# Fitting a minibinder to the helical face of a Ryr domain

A surface of shallow, greasy patches poses a problem of fit: a partner must displace water from them without crowding them or stranding the polar groups nearby. The Ryanodine receptor Ryr domain-containing protein of Ectothiorhodospira shaposhnikovii presented such a surface, largely helical and rich in leucine, valine and threonine. All structures and outcomes described here were computed, and none was measured.

Target sequence: MLDILGIARVAHETNRAYCRSLGDASQPSWRDTPGWQVDSAAKGVLAIRDGSVTKPEQSHENWLKEKEETGWKYGPEKDPDKKLHPCMVPFSKLPKEQQMKDHLFFAVVTTLLQKV

Starting minibinder, 93 residues: NPIKPILKAMLAILLSYIGINYYDDGFDEKSEILAKKYEKLIEDADDDDADDLYKKMLDEILKTFGVKDVEKVKKRMNKIYKTFLKHFLSLSQ

The predicted pose of the binder on its target:
Amino acid sequence: MLDILGIARVAHETNRAYCRSLGDASQPSWRDTPGWQVDSAAKGVLAIRDGSVTKPEQSHENWLKEKEETGWKYGPEKDPDKKLHPCMVPFSKLPKEQQMKDHLFFAVVTTLLQKV
Amino acid sequence: NPIKPILKAMLAILLSYIGINYYDDGFDEKSEILAKKYEKLIEDADDDDADDLYKKMLDEILKTFGVKDVEKVKKRMNKIYKTFLKHFLSLSQ
């Protein structure tokens, strides 16, 4: 039986493999994933379970709101020191490859939340 | 080429899913062997091979790890796979 963290693990590894297929090997394995990122993935699963996220776009909107509340702004390249992130745009303006990550997350999580 | 990210994602989903339910000292070795095998097959495949390769990958992994309730797992994985294919086709328009 999968718990919330088990579902978050599968969603993380899905995203990692997808990113690697596009040439981005920057994501750590779940075993090496820092606590803040584990927490972020778990919050994403809970939001879908609890019904506050019913569409993939809303996961991005929640991430965007959290970034804005912690001082991040749009920048063409990721810069944690300056709190700049290239994905701080509306979902419809994300590159299609980035939109796909939210679709993958939603599909994995909704399917695995279904009871045994 | 355009289908490869989806098949690689499905491989990761399946191994991660059964890895949560099946731990032993040999799990990482078996999963690494199967991952290397299917990563090569995926890289060599064309779009016409995708469904057959997905089915072979699913069947072999479920058999290798002795997964219980195979039909339930197949139903879940097939739903995810069909959803991924739908989104991929939308992107490739």

The binder met the target mainly through helices 1 and 4. Each mutant changed one binder residue in the best design so far and was compared with that design.

## 1. Ser16→Phe

What Ser16→Phe did was sharply reduce predicted binding. In helix 1, the small serine had rested against target Val10 and Glu13, whereas the mutant found no reliable binding arrangement. The helices may have lain too close here to admit an aromatic ring.

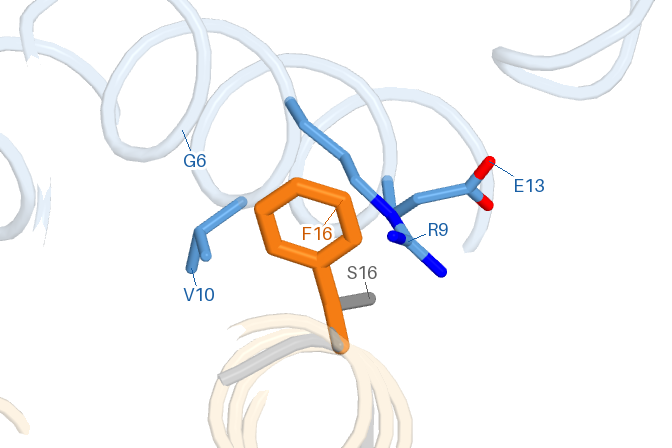
Ser16→Phe overlaid on the earlier pose near target Val10 and Glu13, with the old side chain gray, the new one orange and target residues blue. In every panel, a dashed line is a polar contact in that particular model; the text follows the consensus of the predictions, so the two can differ.

## 2. Ile20→Tyr

After Ile20→Tyr, the predicted affinity was much lower. One turn further along helix 1, isoleucine had lain against target Leu2, Gly6 and Arg9. Tyrosine kept Leu2 and Gly6 and hydrogen-bonded to target Asp3, but lost Arg9, while binder Ile13 parted from target Val108. The larger ring apparently cost more in fit than its hydrogen bond repaid.

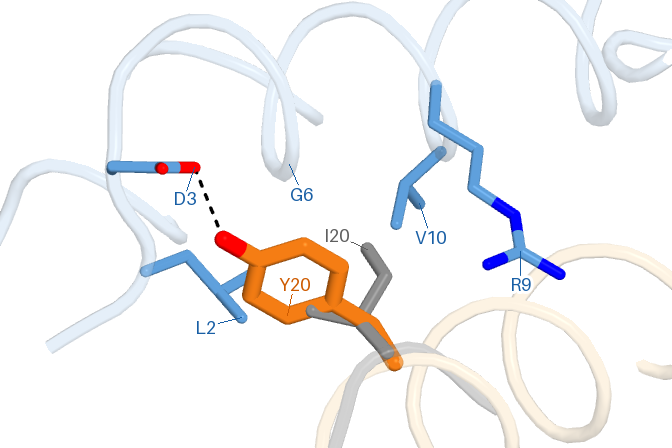
Ile20→Tyr beside target Leu2, Asp3, Gly6 and Arg9.

## 3. Glu39→Lys

In silico, the affinity of the Glu39→Lys mutant fell steeply. Neither side chain at this helix 2 position touched the target consistently. Yet the binder shifted, and its Pro5, Ile13 and Ser16 lost contact with target Ser21, Val108 and Val10, respectively. Local contacts did not explain why the charge reversal had this effect.

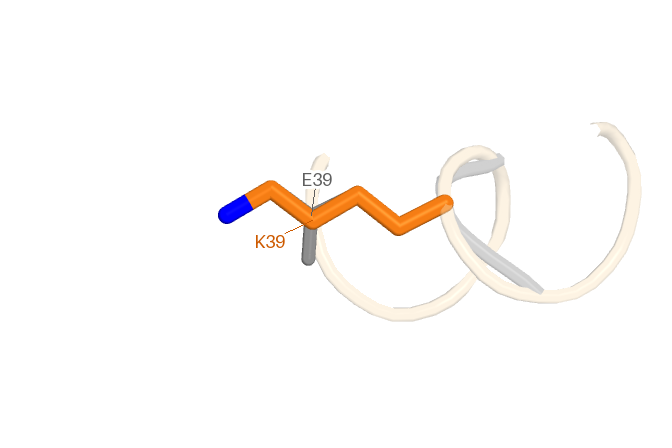
Glu39→Lys with the old binder overlaid on the new pose and no target residue near enough to draw.

## 4. Ile80→His

Ile80→His greatly weakened modelled binding. In helix 4, isoleucine had covered target Val108 and Thr111; with histidine, the binder could not be placed with confidence. A flat, polar imidazole probably made a poor partner for the methyl groups of this patch.

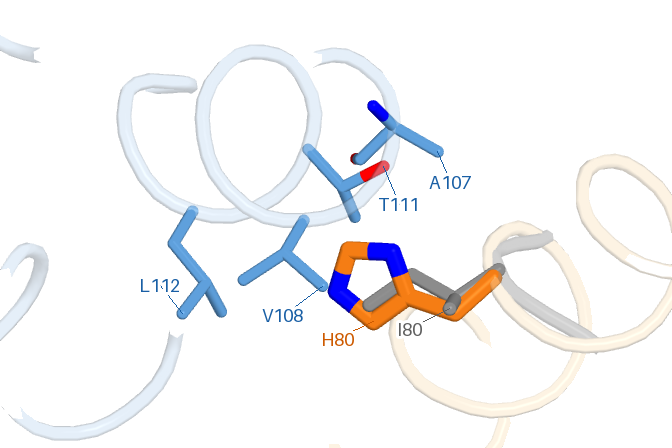
Ile80→His overlaid on the earlier pose near target Val108 and Thr111.

## 5. His87→Glu

After His87→Glu, the expected affinity was far lower. The helix 4 histidine had leaned on target Met100 and His103, and no dependable complex emerged without it. Glutamate removed a ring and likely brought a water-seeking charge against the methionine.

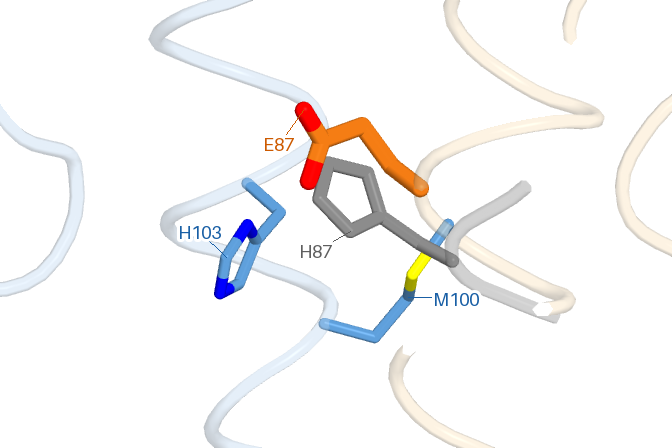
His87→Glu beside target Met100 and His103.

## 6. Lys72→Trp

In silico, the Lys72→Trp mutant's affinity declined severely. This helix 4 lysine had touched Val116, the target's last residue, but the mutant's placement was uncertain. A flexible chain can offer methylene groups to valine while leaving its charge in water, a compromise that a rigid indole perhaps could not match.

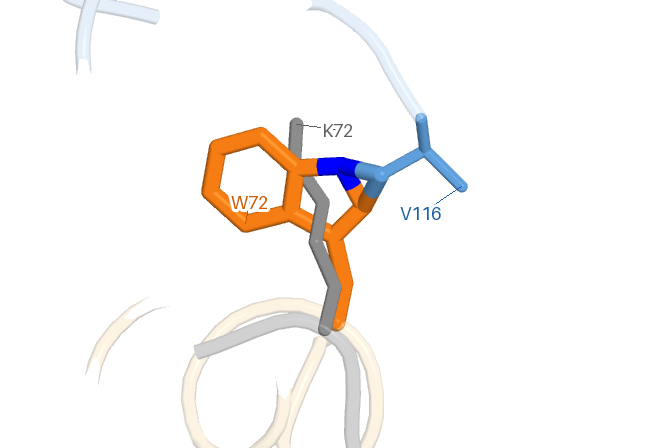
Lys72→Trp beside target Val116.

## 7. Arg76→Tyr

What Arg76→Tyr did was cut predicted binding drastically. From helix 4, arginine had lain along target Thr111 and Leu112 and hydrogen-bonded to the backbone of Leu112 and Gln114. The tyrosine mutant gave no trustworthy arrangement. Where a helix ends, backbone carbonyls are left seeking donors, which arginine was presumably better able to supply.

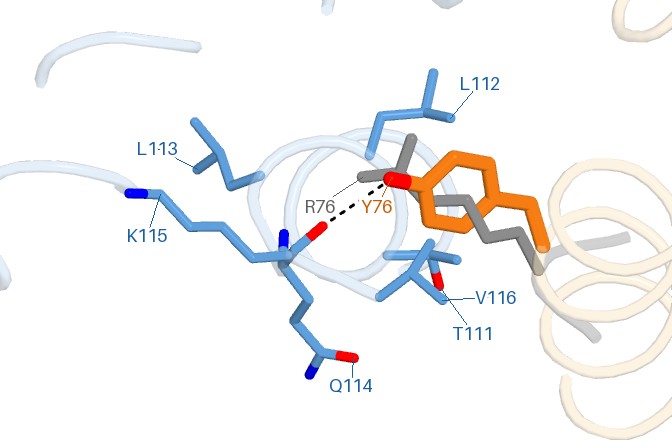
Arg76→Tyr beside target Thr111, Leu112 and Gln114.

## 8. Ile20→Asp

After Ile20→Asp, the modelled affinity was lower. Aspartate still touched target Leu2 and turned the contact with Arg9 into a salt bridge, but no longer covered Gly6. Binder Ser16 also gained a backbone hydrogen bond to Arg9. As with tyrosine, new polar interactions seemed not to compensate for the loss of compact hydrocarbon packing.

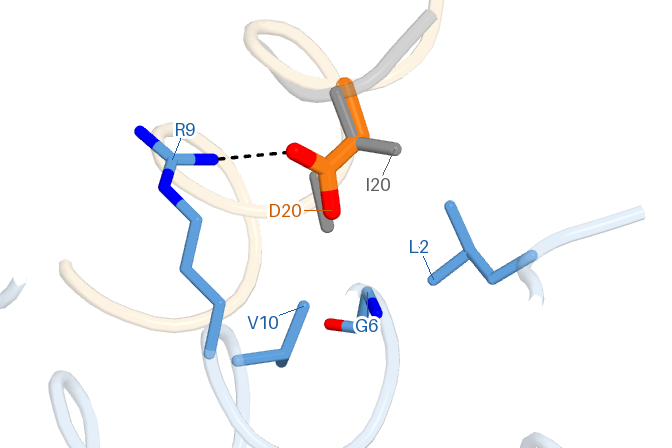
Ile20→Asp beside target Leu2, Gly6 and Arg9.

## 9. Ala9→Thr

In silico, affinity dropped far below that of the best design so far with Ala9→Thr. The helix 1 alanine had only grazed target Thr14 and Ala17, yet the mutant had no well-defined position on the target. Threonine's branch may have crowded the gap or strained the helix; the sparse contacts could not tell which.

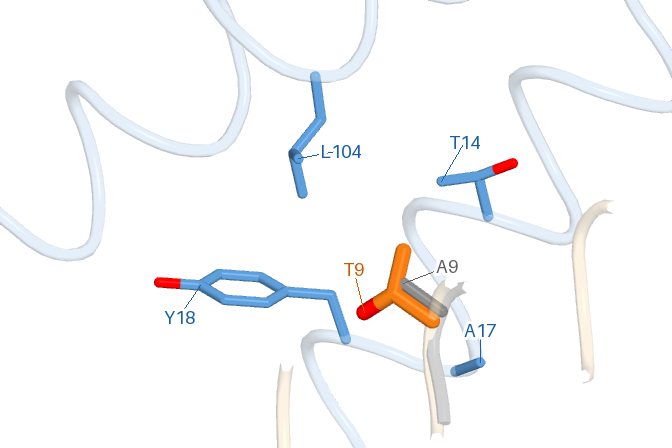
Ala9→Thr overlaid on the earlier pose near target Thr14, Ala17 and Leu104.

## 10. Ser16→Arg

Ser16→Arg reduced predicted binding. The binder adopted a different pose, in which arginine met target His103 instead of serine's partners, Val10 and Glu13. No salt bridge to Glu13 appeared, suggesting that the long side chain did not fit the original site.

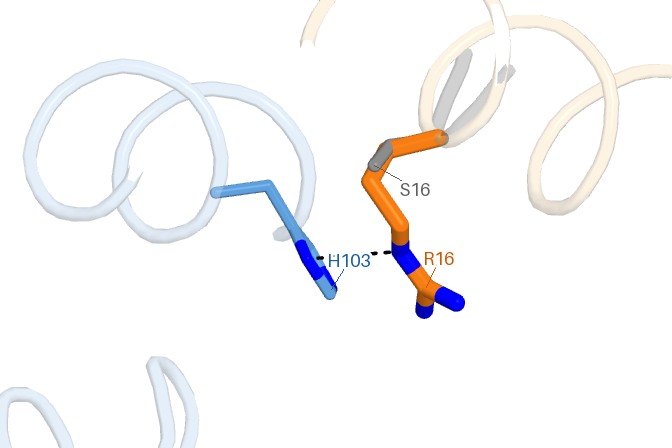
Ser16→Arg near target His103, with the old binder overlaid on the new pose.

## 11. Ser16→Asp

After Ser16→Asp, the computed affinity was much lower, and the docking was unresolved. Though short, aspartate would have set a negative charge beside target Val10 and the like-charged Glu13. Together, the mutants at this position suggested a need for something both small and neutral.

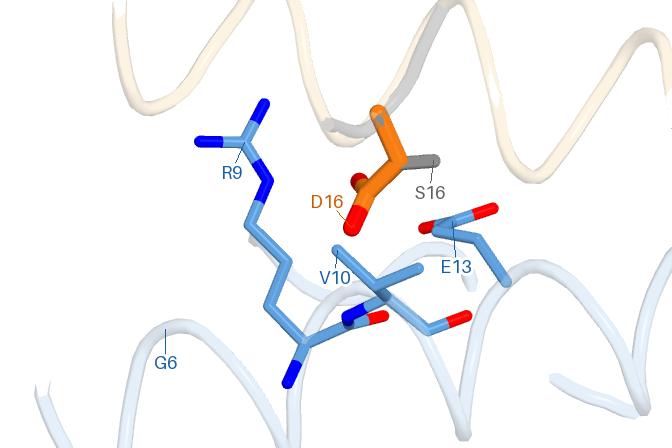
Ser16→Asp overlaid on the earlier pose near target Val10 and Glu13.

## 12. Pro5→Asn

In silico, the Pro5→Asn mutant lost a great deal of affinity. Near the start of helix 1, proline had sat against target Tyr18 and Ser21; asparagine yielded no convincing complex. Proline rings pair well with aromatic residues and restrain the backbone, and both benefits were plausibly lost.

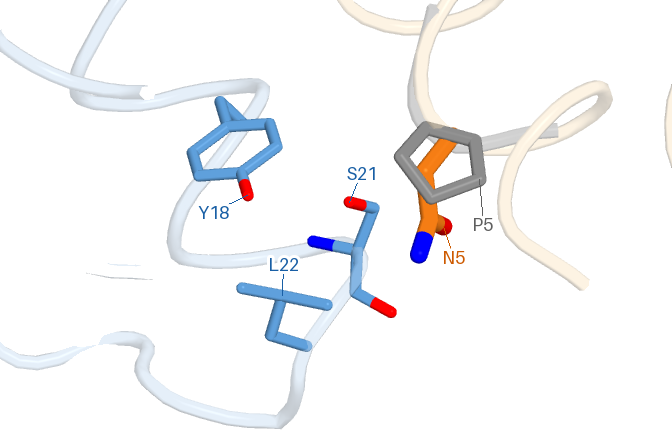
Pro5→Asn overlaid on the earlier pose near target Tyr18, Ser21 and Leu22.

## 13. Ile80→Leu

What Ile80→Leu did was strengthen predicted binding. Leucine retained target Val108 and Thr111 and also reached Ala107. Binder Phe88 gained target Tyr18, while binder Ile13 and Thr83 lost Val108 and Ala107, respectively. Unlike histidine, leucine kept the position aliphatic, and branching one carbon further out than isoleucine seemed to suit the patch. This mutant became the best design so far.

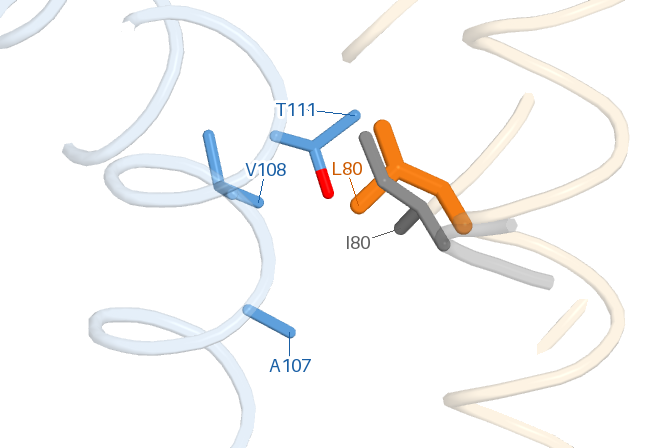
Ile80→Leu beside target Ala107, Val108 and Thr111.

## 14. Phe84→Ala

After Phe84→Ala, the predicted affinity was lower than that of the Leu80 design. In helix 4, phenylalanine had spanned target Thr14, Leu104 and Val108, whereas alanine merely brushed Met100 and Leu104. Binder Ile13 regained Val108, His87 hydrogen-bonded to target His103 and Leu91 reached target Gln99, but Phe88 lost Tyr18. A lone methyl group probably left the site underfilled.

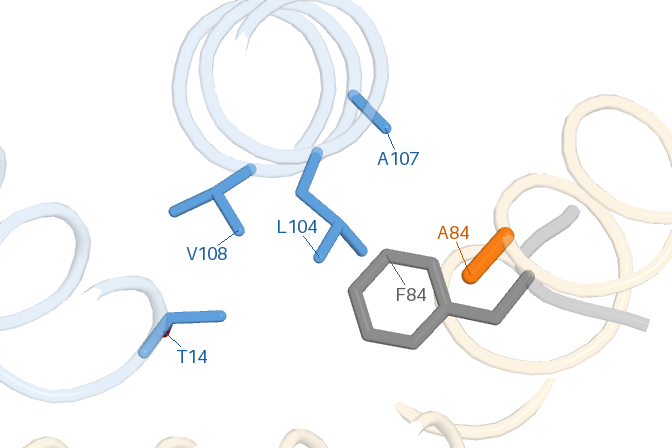
Phe84→Ala beside target Thr14, Leu104 and Val108.

## 15. Phe84→Val

In silico, the Phe84→Val mutant's affinity improved over that of the Leu80 design. Of phenylalanine's partners, valine kept only target Leu104. Binder Ile13 and Thr83 recovered Val108 and Ala107, and His87 traded target Met100 for Pro56. Binder Arg76 lost its hydrogen bond to the Leu112 backbone, and Phe88 left Tyr18. Valine may have been small enough to let its neighbors settle while still packing where alanine fell short. The change was carried forward alongside Leu80.

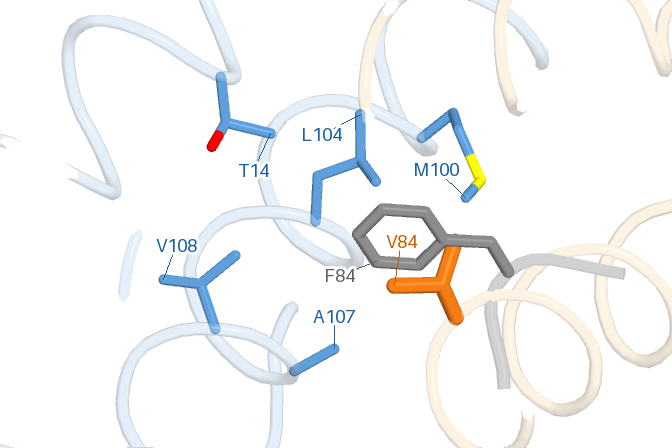
Phe84→Val beside target Thr14, Leu104 and Val108.

## 16. Ile20→Val

Ile20→Val left predicted binding about as it was. Valine preserved the contacts with target Leu2, Gly6 and Arg9, although binder His87 lost Pro56. A compact, branched hydrocarbon, which neither tyrosine nor aspartate offered, appeared sufficient here. The best design so far kept Ile20.

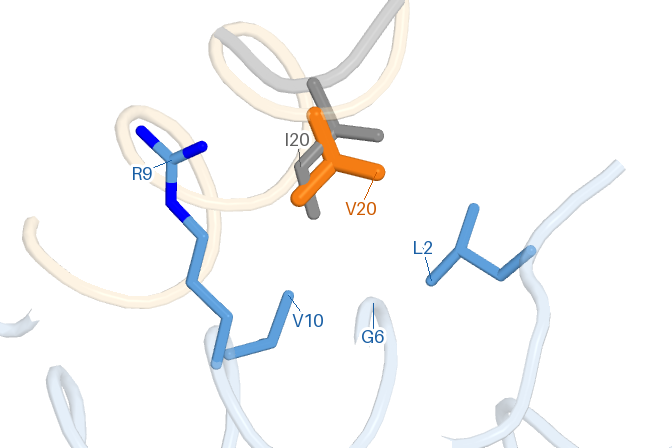
Ile20→Val beside target Leu2, Gly6 and Arg9.

## What the target asked of a binder

The best design overall combined Ile80→Leu and Phe84→Val. Its interface was modelled with confidence, and its predicted binding was far stronger than that of the start.

Final sequence: NPIKPILKAMLAILLSYIGINYYDDGFDEKSEILAKKYEKLIEDADDDDADDLYKKMLDEILKTFGVKDVEKVKKRMNKLYKTVLKHFLSLSQ

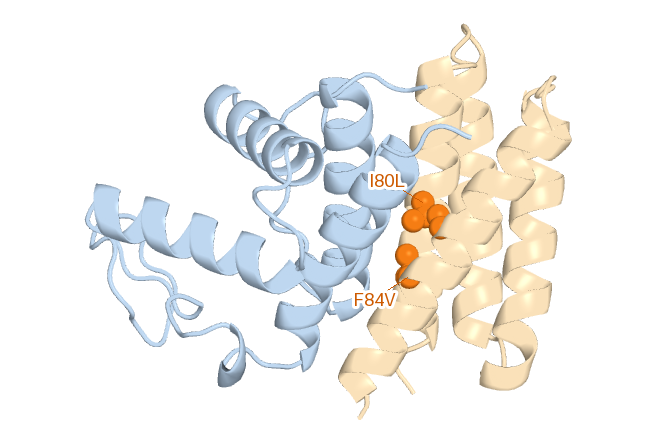
The final complex, with the target pale blue, the binder pale orange and the changed side chains, Leu80 and Val84, as orange spheres.

In binder helix 4, the predictions favored aliphatic side chains of the proper size and shape: leucine at 80 over target Ala107, Val108 and Thr111, and valine at 84 against Leu104. Around these, they favored keeping Lys72 beside target Val116, Arg76 as a hydrogen-bond donor to the Gln114 backbone, and His87 against His103. Binder Phe88 and Leu91, never varied, covered target Met100.

In helix 1, they favored proline at 5 against target Tyr18, small residues at 9 and 16, and isoleucine or valine at 20 over Leu2, Gly6 and Arg9. The untested Ile13 and Tyr17 supplied further hydrophobic packing.

The predictions disfavored large aromatic rings at 16, 20, 72 and 76, polar replacements at 5, 9 and 80, new charges at 16, 20 and 87, and trimming 84 to alanine. Even reversing the charge at 39, away from the interface, was costly. Overall, they rewarded closely fitted hydrocarbon more than added bulk or a new salt bridge.